Notes on a minibinder against a LytR/AlgR family response regulator

The target was a LytR/AlgR family response regulator transcription factor from Eubacteriales.

Target sequence: MHQTTTLHESGFDGEKKDDRKILKQYLEKIMGYMEENKCSRKRFLVLPYRKNEFVLDEEEIEYIERDKRITKIHTLNGIVLTTMKMSEVEAYLDKERFVMCHNSFIVNLEKIRIFGRAEITLRSGDKVPISRSHWKQTRDTFERWTEENMKKGGV

Starting binder sequence, the first template: NDAEEAFRVIDETLEIAKKVPNSYRVALERYGKMLRKAIRDLVEEIREAERAGDKKRKREAEQELKELLQLLKRLRQVVKDYAEAQAKLNQ

Here is the predicted structure of the unmutated complex.
């Protein structure tokens, strides 16, 4: 069963006291995640969602796709839709684990099954293109990642 | 005063946040902007209540600012503890 979650941009609106209450809830939530995970290598993507936050484990993200005005975050559990721009989503991501391989695609290096000359095949079987202008960056980042994350990758 | 200290605590927190993962750092930067607005709004609310002679409204806004400052100090400590634990984990 495919799951689709749509995120809307959040913002303060209405009464100032209501906005401050929501902000305090945001702070309590992020503090909780940081406290619970301070001794963990887990990373969470914390995105605005109405008057709340949508929390996504970075390990679940396979790739991110921009389709016109919608950013699609492809995860193991379904697709998250947001109107956030690609650059805004990219700012949240760990640059050592994610690379923009095309103006419209960001991939999780851990989820690459086949690194091809013109495209990447992900563990799901989905395929994303590598643009000519992004080729060197994508290749260099992938090679660096493999060297750092594989038992024999240091050679 | 409480507002000046709150701004300083935000600045210090965001400086520490340069050492945490982007997902937390970017969220904290966004919250920092919202927090500065919230502090400015509270300061204005205190001034308006004073001008109106509304002692109850003024006292409530001052208390909320104090509570916000304490929350910000907790946030600073959580971010600092996280950054330190992560540095040890990555050694």
């Amino acid at each position: 069963m495919h799951q689709t979650t749509t995120l809307h941009e959040s913002g303060f609106d209405g009464e100032k006291k209501d906005d401050r209450k929501i902000l305090k809830q945001y702070l309590e939530k992020i503090m909780g995640y940081m406290e619970e995970n301070k001794c963990s290598r887990k990373r969470f993507l914390v995105l605005p969602y109405r008057k709340n936050e949508f929390v996504l484990d970075e390990e679940e993200i396979e790739y991110i796709e921009r389709d016109k005005r919608i950013t699609k975050i492809h995860t193991l559990n379904g697709i998250v839709l947001t109107t956030m721009k690609m650059s805004e989503v990219e700012a949240y991501l760990d640059k050592e684990r994610f690379v923009m391989c095309h103006n419209s695609f960001i991939v999780n290096l851990e989820k690459i099954r086949i690194f091809g000359r013109a495209e990447i095949t992900l563990r799901s079987g989905d395929k994303v293109p590598i643009s000519r202008s992004h080729w060197k960056q994508t290749r260099d980042t992938f090679e660096r990642w493999t060297e750092e994350n594989m038992k024999k990758g240091g050679v | 005063n409480d507002a000046e200290e709150a701004f300083r605590v935000i600045d210090e927190t965001l400086e520490i946040a340069k050492k945490v993962p982007n997902s937390y750092r970017v969220a904290l930067e966004r919250y920092g902007k919202m927090l500065r607005k919230a502090i400015r709004d509270l300061v204005e609310e205190i001034r308006e209540a004073e001008r109106a002679g509304d002692k109850k409204r003024k006292r409530e806004a001052e208390q909320e600012l104090k509570e916000l400052l304490q929350l910000l100090k907790r946030l600073r400590q959580v971010v600092k503890d996280y950054a330190e634990a992560q540095a040890k984990l990555n050694q």

Every structure and binding outcome in these notes was computed by a prediction model; none was measured.

The first variant was p.Pro21Gln+p.Tyr31Phe. Pro21, in the loop before the binder's second helix, lay against the target's Arg43. Tyr31, within that helix, sat among the target's Leu23, Tyr26, Leu27 and Ile30 and hydrogen-bonded to its Glu53. Variant p.Pro21Gln+p.Tyr31Phe on the binder; predicted affinity matched to the template, which was kept. Gln21 stayed on Arg43 and its side chain gained a hydrogen bond to the backbone of the target's Phe44. Phe31 kept most of its greasy neighbors but lost the Glu53 bond, so that bond may not be essential.

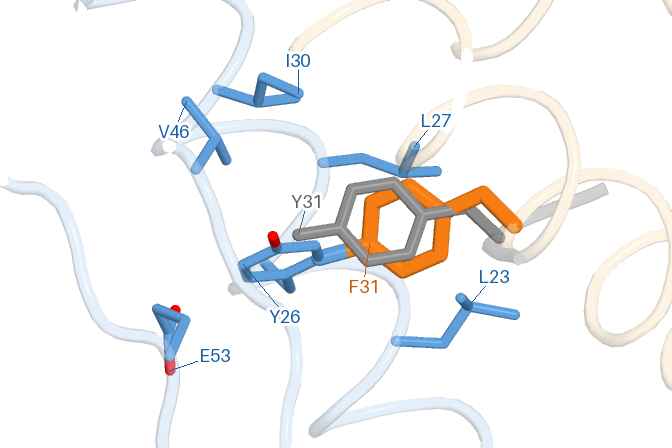
Close-up of p.Tyr31Phe, with the old side chain gray, the new one orange, and the target's Leu23, Tyr26, Leu27, Ile30, Val46 and Glu53 blue. Throughout, dashed lines are the polar contacts of just the one model drawn; the text goes by what most predictions agree on, which may be fewer bonds.

Next came p.Leu28Met+p.Leu75Val. Leu28, in helix 2, touched the target's Ile30, and Leu75, in helix 3, touched its Met31. Flag on p.Leu28Met+p.Leu75Val: possible no-op for affinity, by prediction, and the template stayed as it was. Met28 still met Ile30, while Val75 reached both Leu27 and Met31 of the target. All four side chains are greasy, which probably explains why the exchange made so little difference.

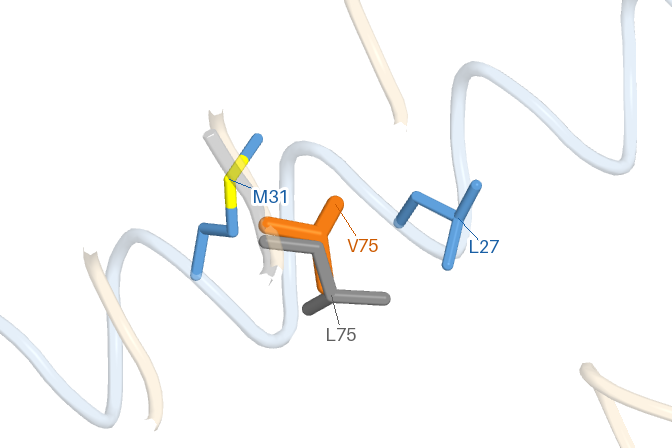
Close-up of p.Leu75Val beside the target's Leu27 and Met31.

The single substitution p.Gly32Met followed. Gly32, in the middle of helix 2, had no lasting contact with the target. Computationally, the binder carrying p.Gly32Met bound favorably compared with the template, and Met32 was carried forward. The new side chain only grazed the target's Leu27, while the binder's Val20 came to rest on the target's Met34. Added greasy bulk near Leu27 may have helped, but contacts this slight do not fully account for the gain.

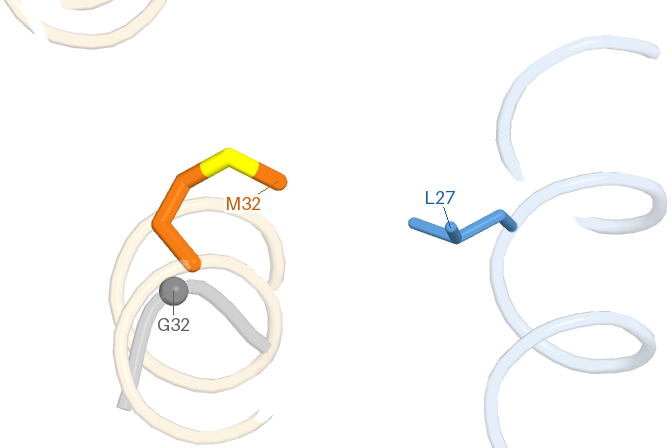
Close-up of p.Gly32Met beside the target's Leu27.

Variant p.Asp41Ala+p.Arg74Trp altered both helices. Asp41, in helix 2, lay near the target's Lys16. Arg74, in helix 3, formed a salt bridge with the target's Glu28 and rested on its Met31. In terms of binding, p.Asp41Ala+p.Arg74Trp is predicted to be a large step backward from the template, which was retained. The model placed this variant without confidence, so its new contacts cannot be read. Two charged residues facing oppositely charged partners were lost together, a plausible cause, but the pair does not show which mattered more.

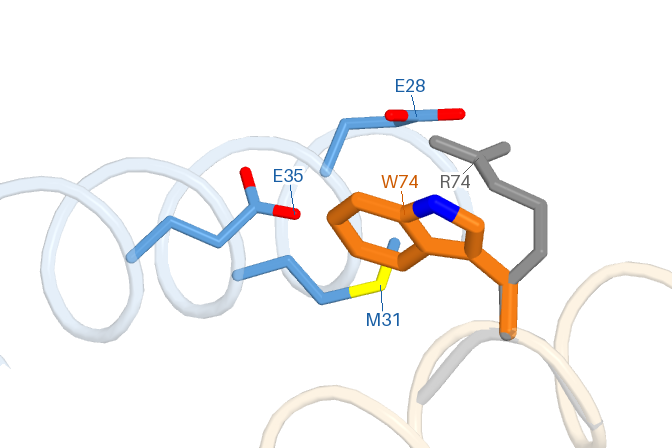
Close-up of p.Arg74Trp, laid onto the earlier design's pose, with the target's Glu28, Met31 and Glu35.

Position 31 was changed again, this time alone, in p.Tyr31Lys. As before, Tyr31 sat among the target's Leu23, Tyr26, Leu27 and Ile30, with a hydrogen bond to Glu53. Variant p.Tyr31Lys on the binder; predicted affinity matched to the template, and Tyr31 stayed. Lys31 still lay along Leu23, Tyr26 and Leu27, though the Glu53 bond and the Ile30 contact were gone. The long carbon chain of lysine may cover enough of the greasy surface to stand in for the ring.

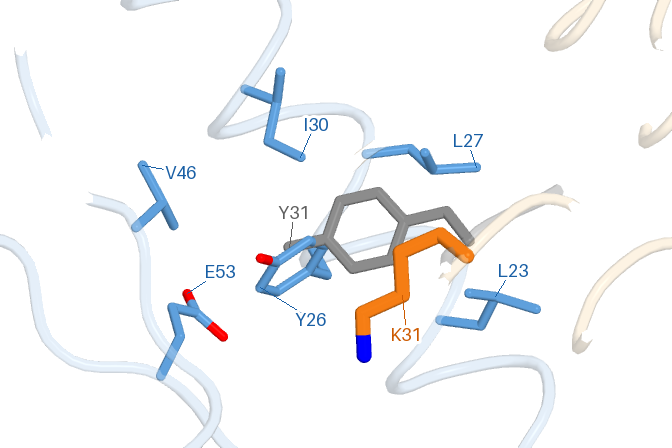
Close-up of p.Tyr31Lys with the target's Leu23, Tyr26, Leu27, Ile30, Val46 and Glu53.

Variant p.Asn22Met+p.Leu89Gln touched both ends of the interface. Asn22, at the start of helix 2, lay on the target's Tyr92, and its side chain hydrogen-bonded to the backbone of Leu93. Leu89, near the end of helix 3, covered the target's Ser40 and Arg41, and its own backbone hydrogen-bonded to Arg41. Flag on p.Asn22Met+p.Leu89Gln: possible affinity loss, by prediction, and neither substitution was kept. Met22 held Tyr92 but not the Leu93 bond. Gln89 shifted to Cys39, bonding to its backbone. Losing a polar group at 22 and a greasy one at 89 may both have hurt; their shares cannot be separated.

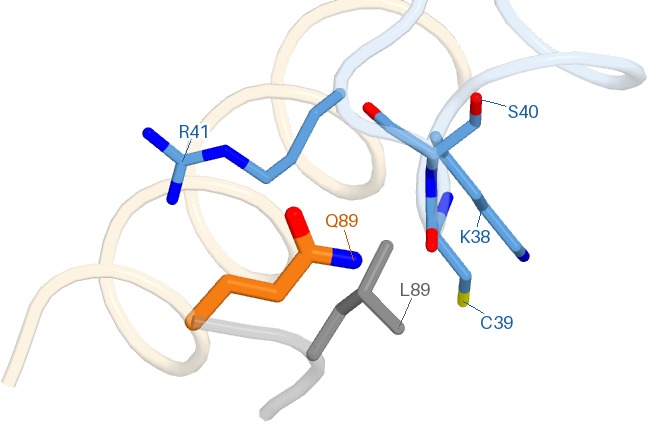
Close-up of p.Leu89Gln with the target's Lys38, Cys39, Ser40 and Arg41.

In p.Leu42Ala, a helix 2 leucine lying against the target's Arg20 was cut back to a methyl group. Computationally, the binder carrying p.Leu42Ala bound comparably to the template, so Leu42 remained. Ala42 had no lasting contact with the target, while the binder's Glu67 picked up a salt bridge with the target's Lys24. Arg20 has other binder neighbors, including Glu45 and Glu64, which may be why this contact could be spared.

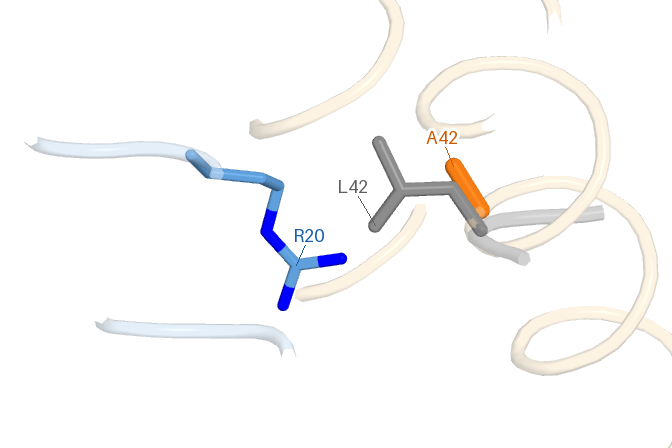
Close-up of p.Leu42Ala beside the target's Arg20.

Variant p.Gln86Trp changed a helix 3 residue facing the target's loop from Lys38 to Arg43. The Gln86 side chain hydrogen-bonded to the backbone of Lys38 and Ser40. In terms of binding, p.Gln86Trp is predicted to be a step backward from the template, and Gln86 was kept. Trp86 lay on the target's Arg41 and Arg43 instead, without the two backbone bonds. The sheer size of tryptophan may have suited this spot poorly, though the contacts do not settle it.

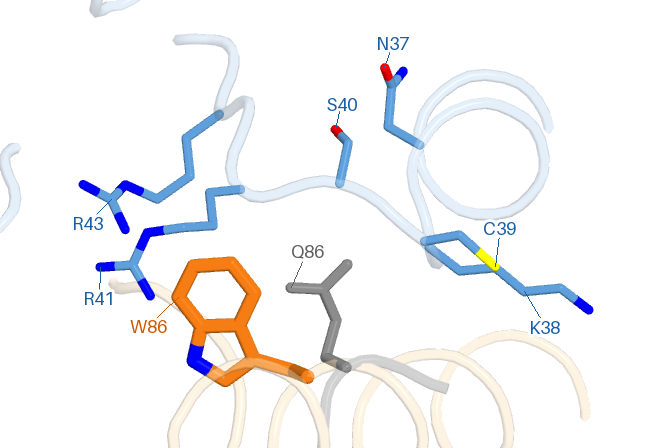
Close-up of p.Gln86Trp with the target's Asn37, Lys38, Cys39, Ser40, Arg41 and Arg43.

Variant p.Asn90Trp lay close by, near the end of helix 3, where Asn90 hydrogen-bonded to the target's Arg41. Variant p.Asn90Trp on the binder; predicted affinity decreased relative to the template, and Asn90 stayed. Trp90 rested on Arg41 but no longer bonded to it, and the binder's Leu28 lost touch with the target's Met34. A bulky, mostly greasy side chain may be a poor match for this charged neighbor, but the local contacts give no firm explanation.

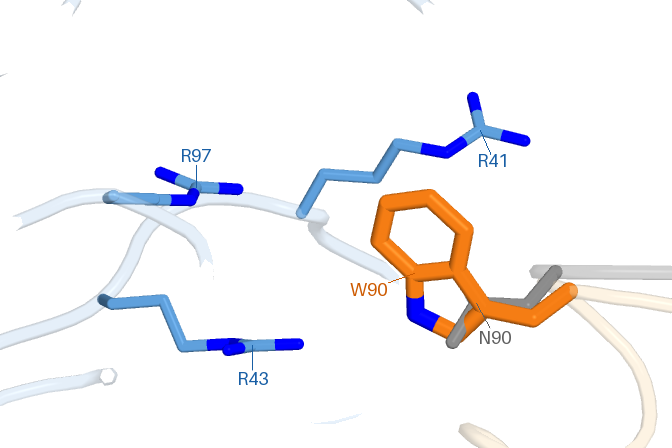
Close-up of p.Asn90Trp with the target's Arg41, Arg43 and Arg97.

Variant p.Val26Asn returned to helix 2, where Val26 nestled against the target's Ala91 and Tyr92. Flag on p.Val26Asn: possible affinity loss, by prediction, and Val26 was retained. Asn26 gained a side-chain hydrogen bond to the backbone of Ala91 and still lay on Tyr92, but it no longer rested against Ala91. The new bond evidently did not make up for the change, perhaps because a polar side chain had replaced a greasy one in a largely greasy spot.

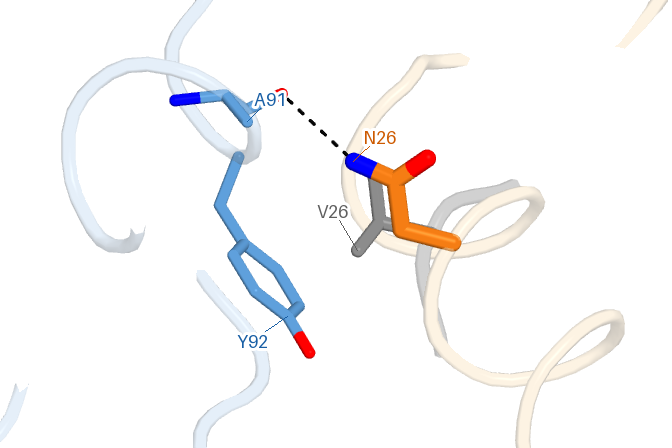
Close-up of p.Val26Asn with the target's Ala91 and Tyr92.

Variant p.Asn22Pro+p.Gln86Arg revisited two positions. Asn22 touched the target's Tyr92 and bonded through its side chain to the backbone of Leu93; Gln86 bonded in the same way to the backbone of Lys38 and Ser40. Computationally, the binder carrying p.Asn22Pro+p.Gln86Arg bound unfavorably compared with the template, which stood. Pro22 kept contact with Tyr92 and Leu93 but could not replace the side-chain bond. Arg86 ended up near the target's Arg43, where like charges should repel. Either change could have contributed.

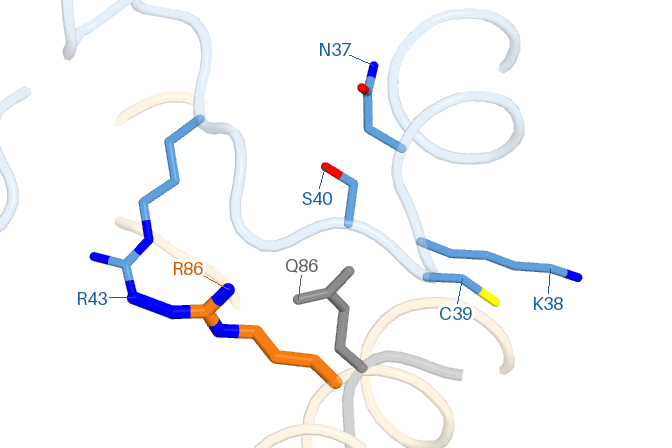
Close-up of p.Gln86Arg with the target's Asn37, Lys38, Cys39, Ser40 and Arg43.

In p.Glu48Arg, a helix 2 residue with no lasting target contact had its charge reversed. In terms of binding, p.Glu48Arg is predicted to be an improvement over the template, and Arg48 was carried forward alongside Met32. The new side chain came only lightly near the target's Asp13, while the binder's Gln86 gained a hydrogen bond to the target's Arg43. A positive charge should suit the neighborhood of Asp13 better than a negative one, which is the likeliest reason.

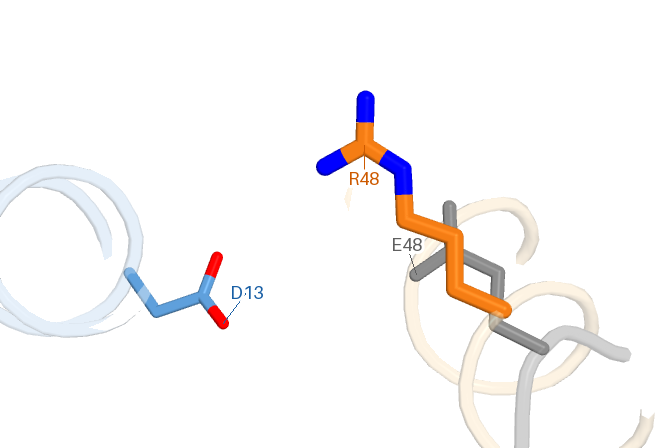
Close-up of p.Glu48Arg beside the target's Asp13.

Variant p.Arg74Lys tested position 74 by itself. Arg74 made a salt bridge with the target's Glu28 and lay on Met31. Variant p.Arg74Lys on the binder; predicted affinity matched to the template, and Arg74 was kept. Lys74 stayed on Met31 but lost the salt bridge. Lysine retains the positive charge on this acidic side of the target, which may be enough.

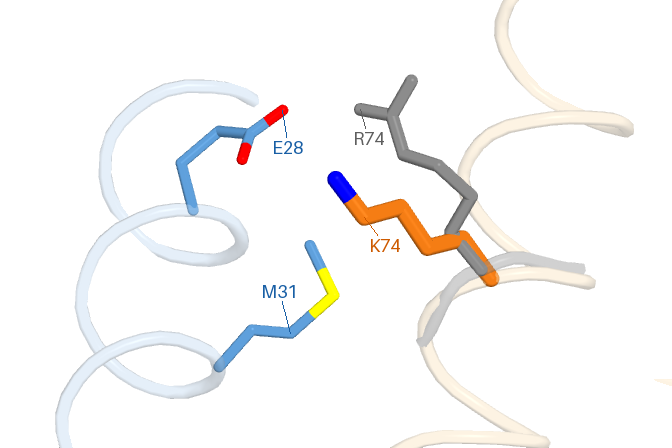
Close-up of p.Arg74Lys with the target's Glu28 and Met31.

Variant p.Ser23Gly+p.Tyr24Ile changed neighbors near the start of helix 2. Ser23 touched the target's Leu45 and shared a backbone-to-backbone hydrogen bond with Tyr92; Tyr24 lay on Ile30 and Met34. Flag on p.Ser23Gly+p.Tyr24Ile: possible affinity gain, by prediction, and both substitutions joined the template. Gly23 made backbone-to-backbone bonds with both Val46 and Tyr92, and Ile24 held Ile30 and Met34. A compact greasy side chain at 24 may fit those two well, but the pair leaves the credit undivided.

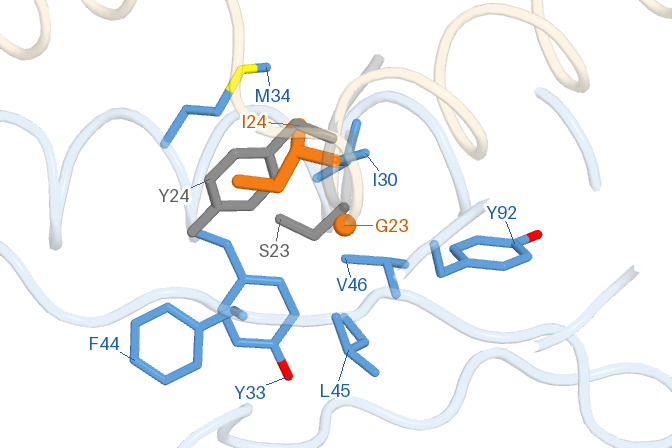
Close-up of p.Ser23Gly+p.Tyr24Ile with the target's Ile30, Tyr33, Met34, Phe44, Leu45, Val46 and Tyr92.

Variant p.Arg30Phe replaced a well-connected helix 2 residue. Arg30 made a salt bridge with the target's Glu53, hydrogen bonds to Tyr92 and to the backbone of Val46, and contact with Pro48. Computationally, the binder carrying p.Arg30Phe bound far less favorably than the template, so Arg30 stayed. Phe30 touched only Pro48 and Tyr49. The loss of a positive charge opposite Glu53 is a likely cause.

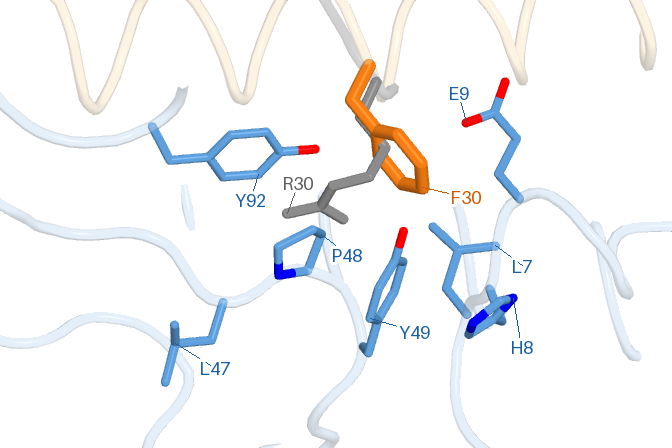
Close-up of p.Arg30Phe with the target's Leu7, His8, Glu9, Leu47, Pro48, Tyr49 and Tyr92.

Variant p.Glu64Tyr+p.Asp81Gln altered helix 3. Glu64 formed salt bridges with the target's Arg20 and Lys24, and Asp81 came only lightly near Lys38. In terms of binding, p.Glu64Tyr+p.Asp81Gln is predicted to be neither a gain nor a loss relative to the template, which was unchanged. Tyr64 still lay on Arg20 and bonded to its backbone, and Gln81 stayed at the edge of Lys38. These remaining contacts may have offset the lost salt bridges.

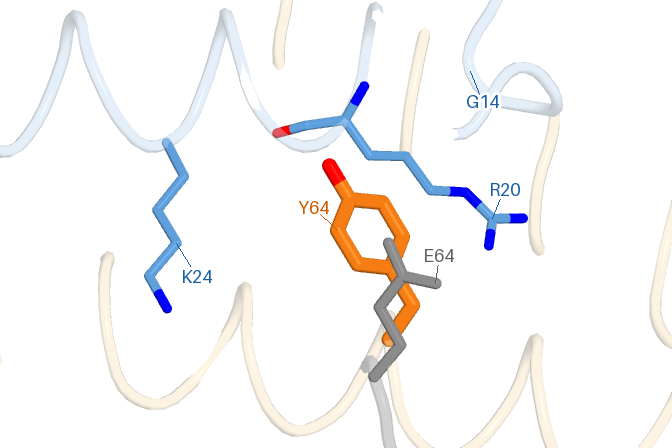
Close-up of p.Glu64Tyr with the target's Gly14, Arg20 and Lys24.

Variant p.Gln86Tyr returned to the loop-facing position, where Gln86 bonded to the backbone of Lys38 and Ser40 and to Arg43. Variant p.Gln86Tyr on the binder; predicted affinity matched to the template, and Gln86 remained. Tyr86 made only light contact with Lys38, Ser40, Arg41 and Arg43. Tyrosine is smaller than tryptophan and carries a polar hydroxyl, which may be why it was tolerated here.

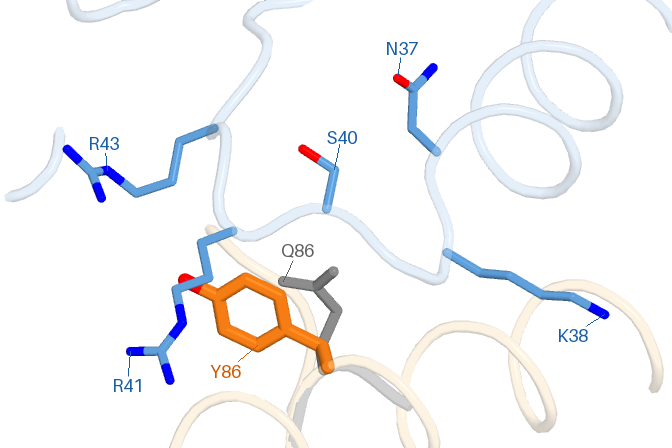
Close-up of p.Gln86Tyr with the target's Asn37, Lys38, Ser40, Arg41 and Arg43.

Variant p.Arg57His+p.Asp81Asn also lay in helix 3. Arg57 formed a salt bridge with the target's Asp13, and Asp81 sat at the edge of Lys38. Flag on p.Arg57His+p.Asp81Asn: possible no-op for affinity, by prediction, and neither was adopted. Both new residues lacked lasting target contact, while the binder's Glu45 moved against Asp13. Arg48 may already supply enough positive charge there.

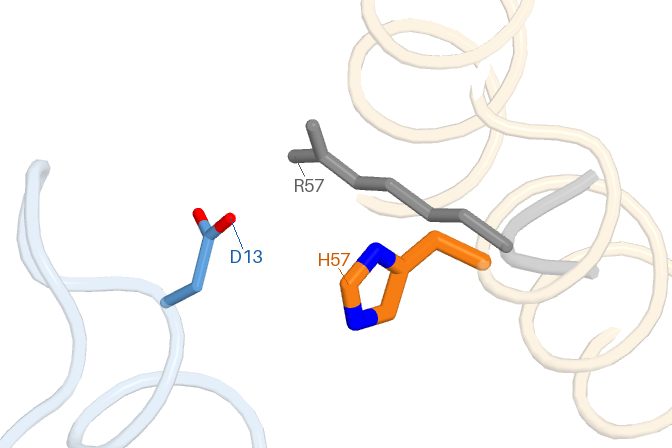
Close-up of p.Arg57His beside the target's Asp13.

The best design overall was therefore the template carrying p.Ser23Gly+p.Tyr24Ile+p.Gly32Met+p.Glu48Arg, predicted to bind far better than the starting binder.

Final binder sequence: NDAEEAFRVIDETLEIAKKVPNGIRVALERYMKMLRKAIRDLVEEIRRAERAGDKKRKREAEQELKELLQLLKRLRQVVKDYAEAQAKLNQ

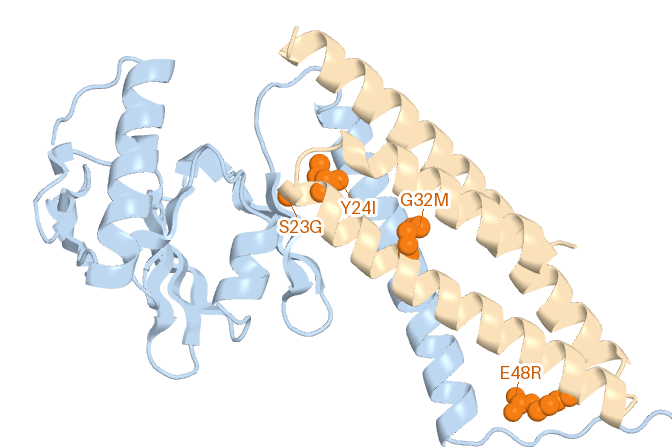
The whole final complex, target pale blue and binder pale orange, with the side chains that differ from the start shown as orange spheres.

For this target, the predictions favor a binder whose second and third helices cover the greasy surface formed by Leu23, Leu27, Ile30, Met31 and Met34. Binder positions 24, 28, 35, 71, 75, 78 and 79 carry greasy side chains there. Isoleucine at 24 came with glycine at 23, so their merits remain joined. Position 31 is forgiving, and methionine at 32 helped for reasons the contacts leave partly open. Valine suits position 26, beside Ala91 and Tyr92, better than asparagine.

Charge matters around that surface. Arginine is strongly favored over phenylalanine at 30, near Glu53. Position 74, near Glu28, accepts arginine or lysine; tryptophan there fared far worse, but only alongside a change at 41. Arginine at 48 suits Asp13. Acidic residues at 45 and 64 pair with Arg20, yet no single contact there looked indispensable: alanine at 42 cost nothing, nor did tyrosine at 64 in a paired change.

Along the loop from Lys38 to Arg43, glutamine or tyrosine serves at 86, while tryptophan is best avoided at 86 and 90. Added positive charge near Arg43 is also suspect, though arginine at 86 was tried only with proline at 22. Asparagine at 22 and leucine at 89 look worth keeping, with the same caution, since they were replaced only in combination with other changes.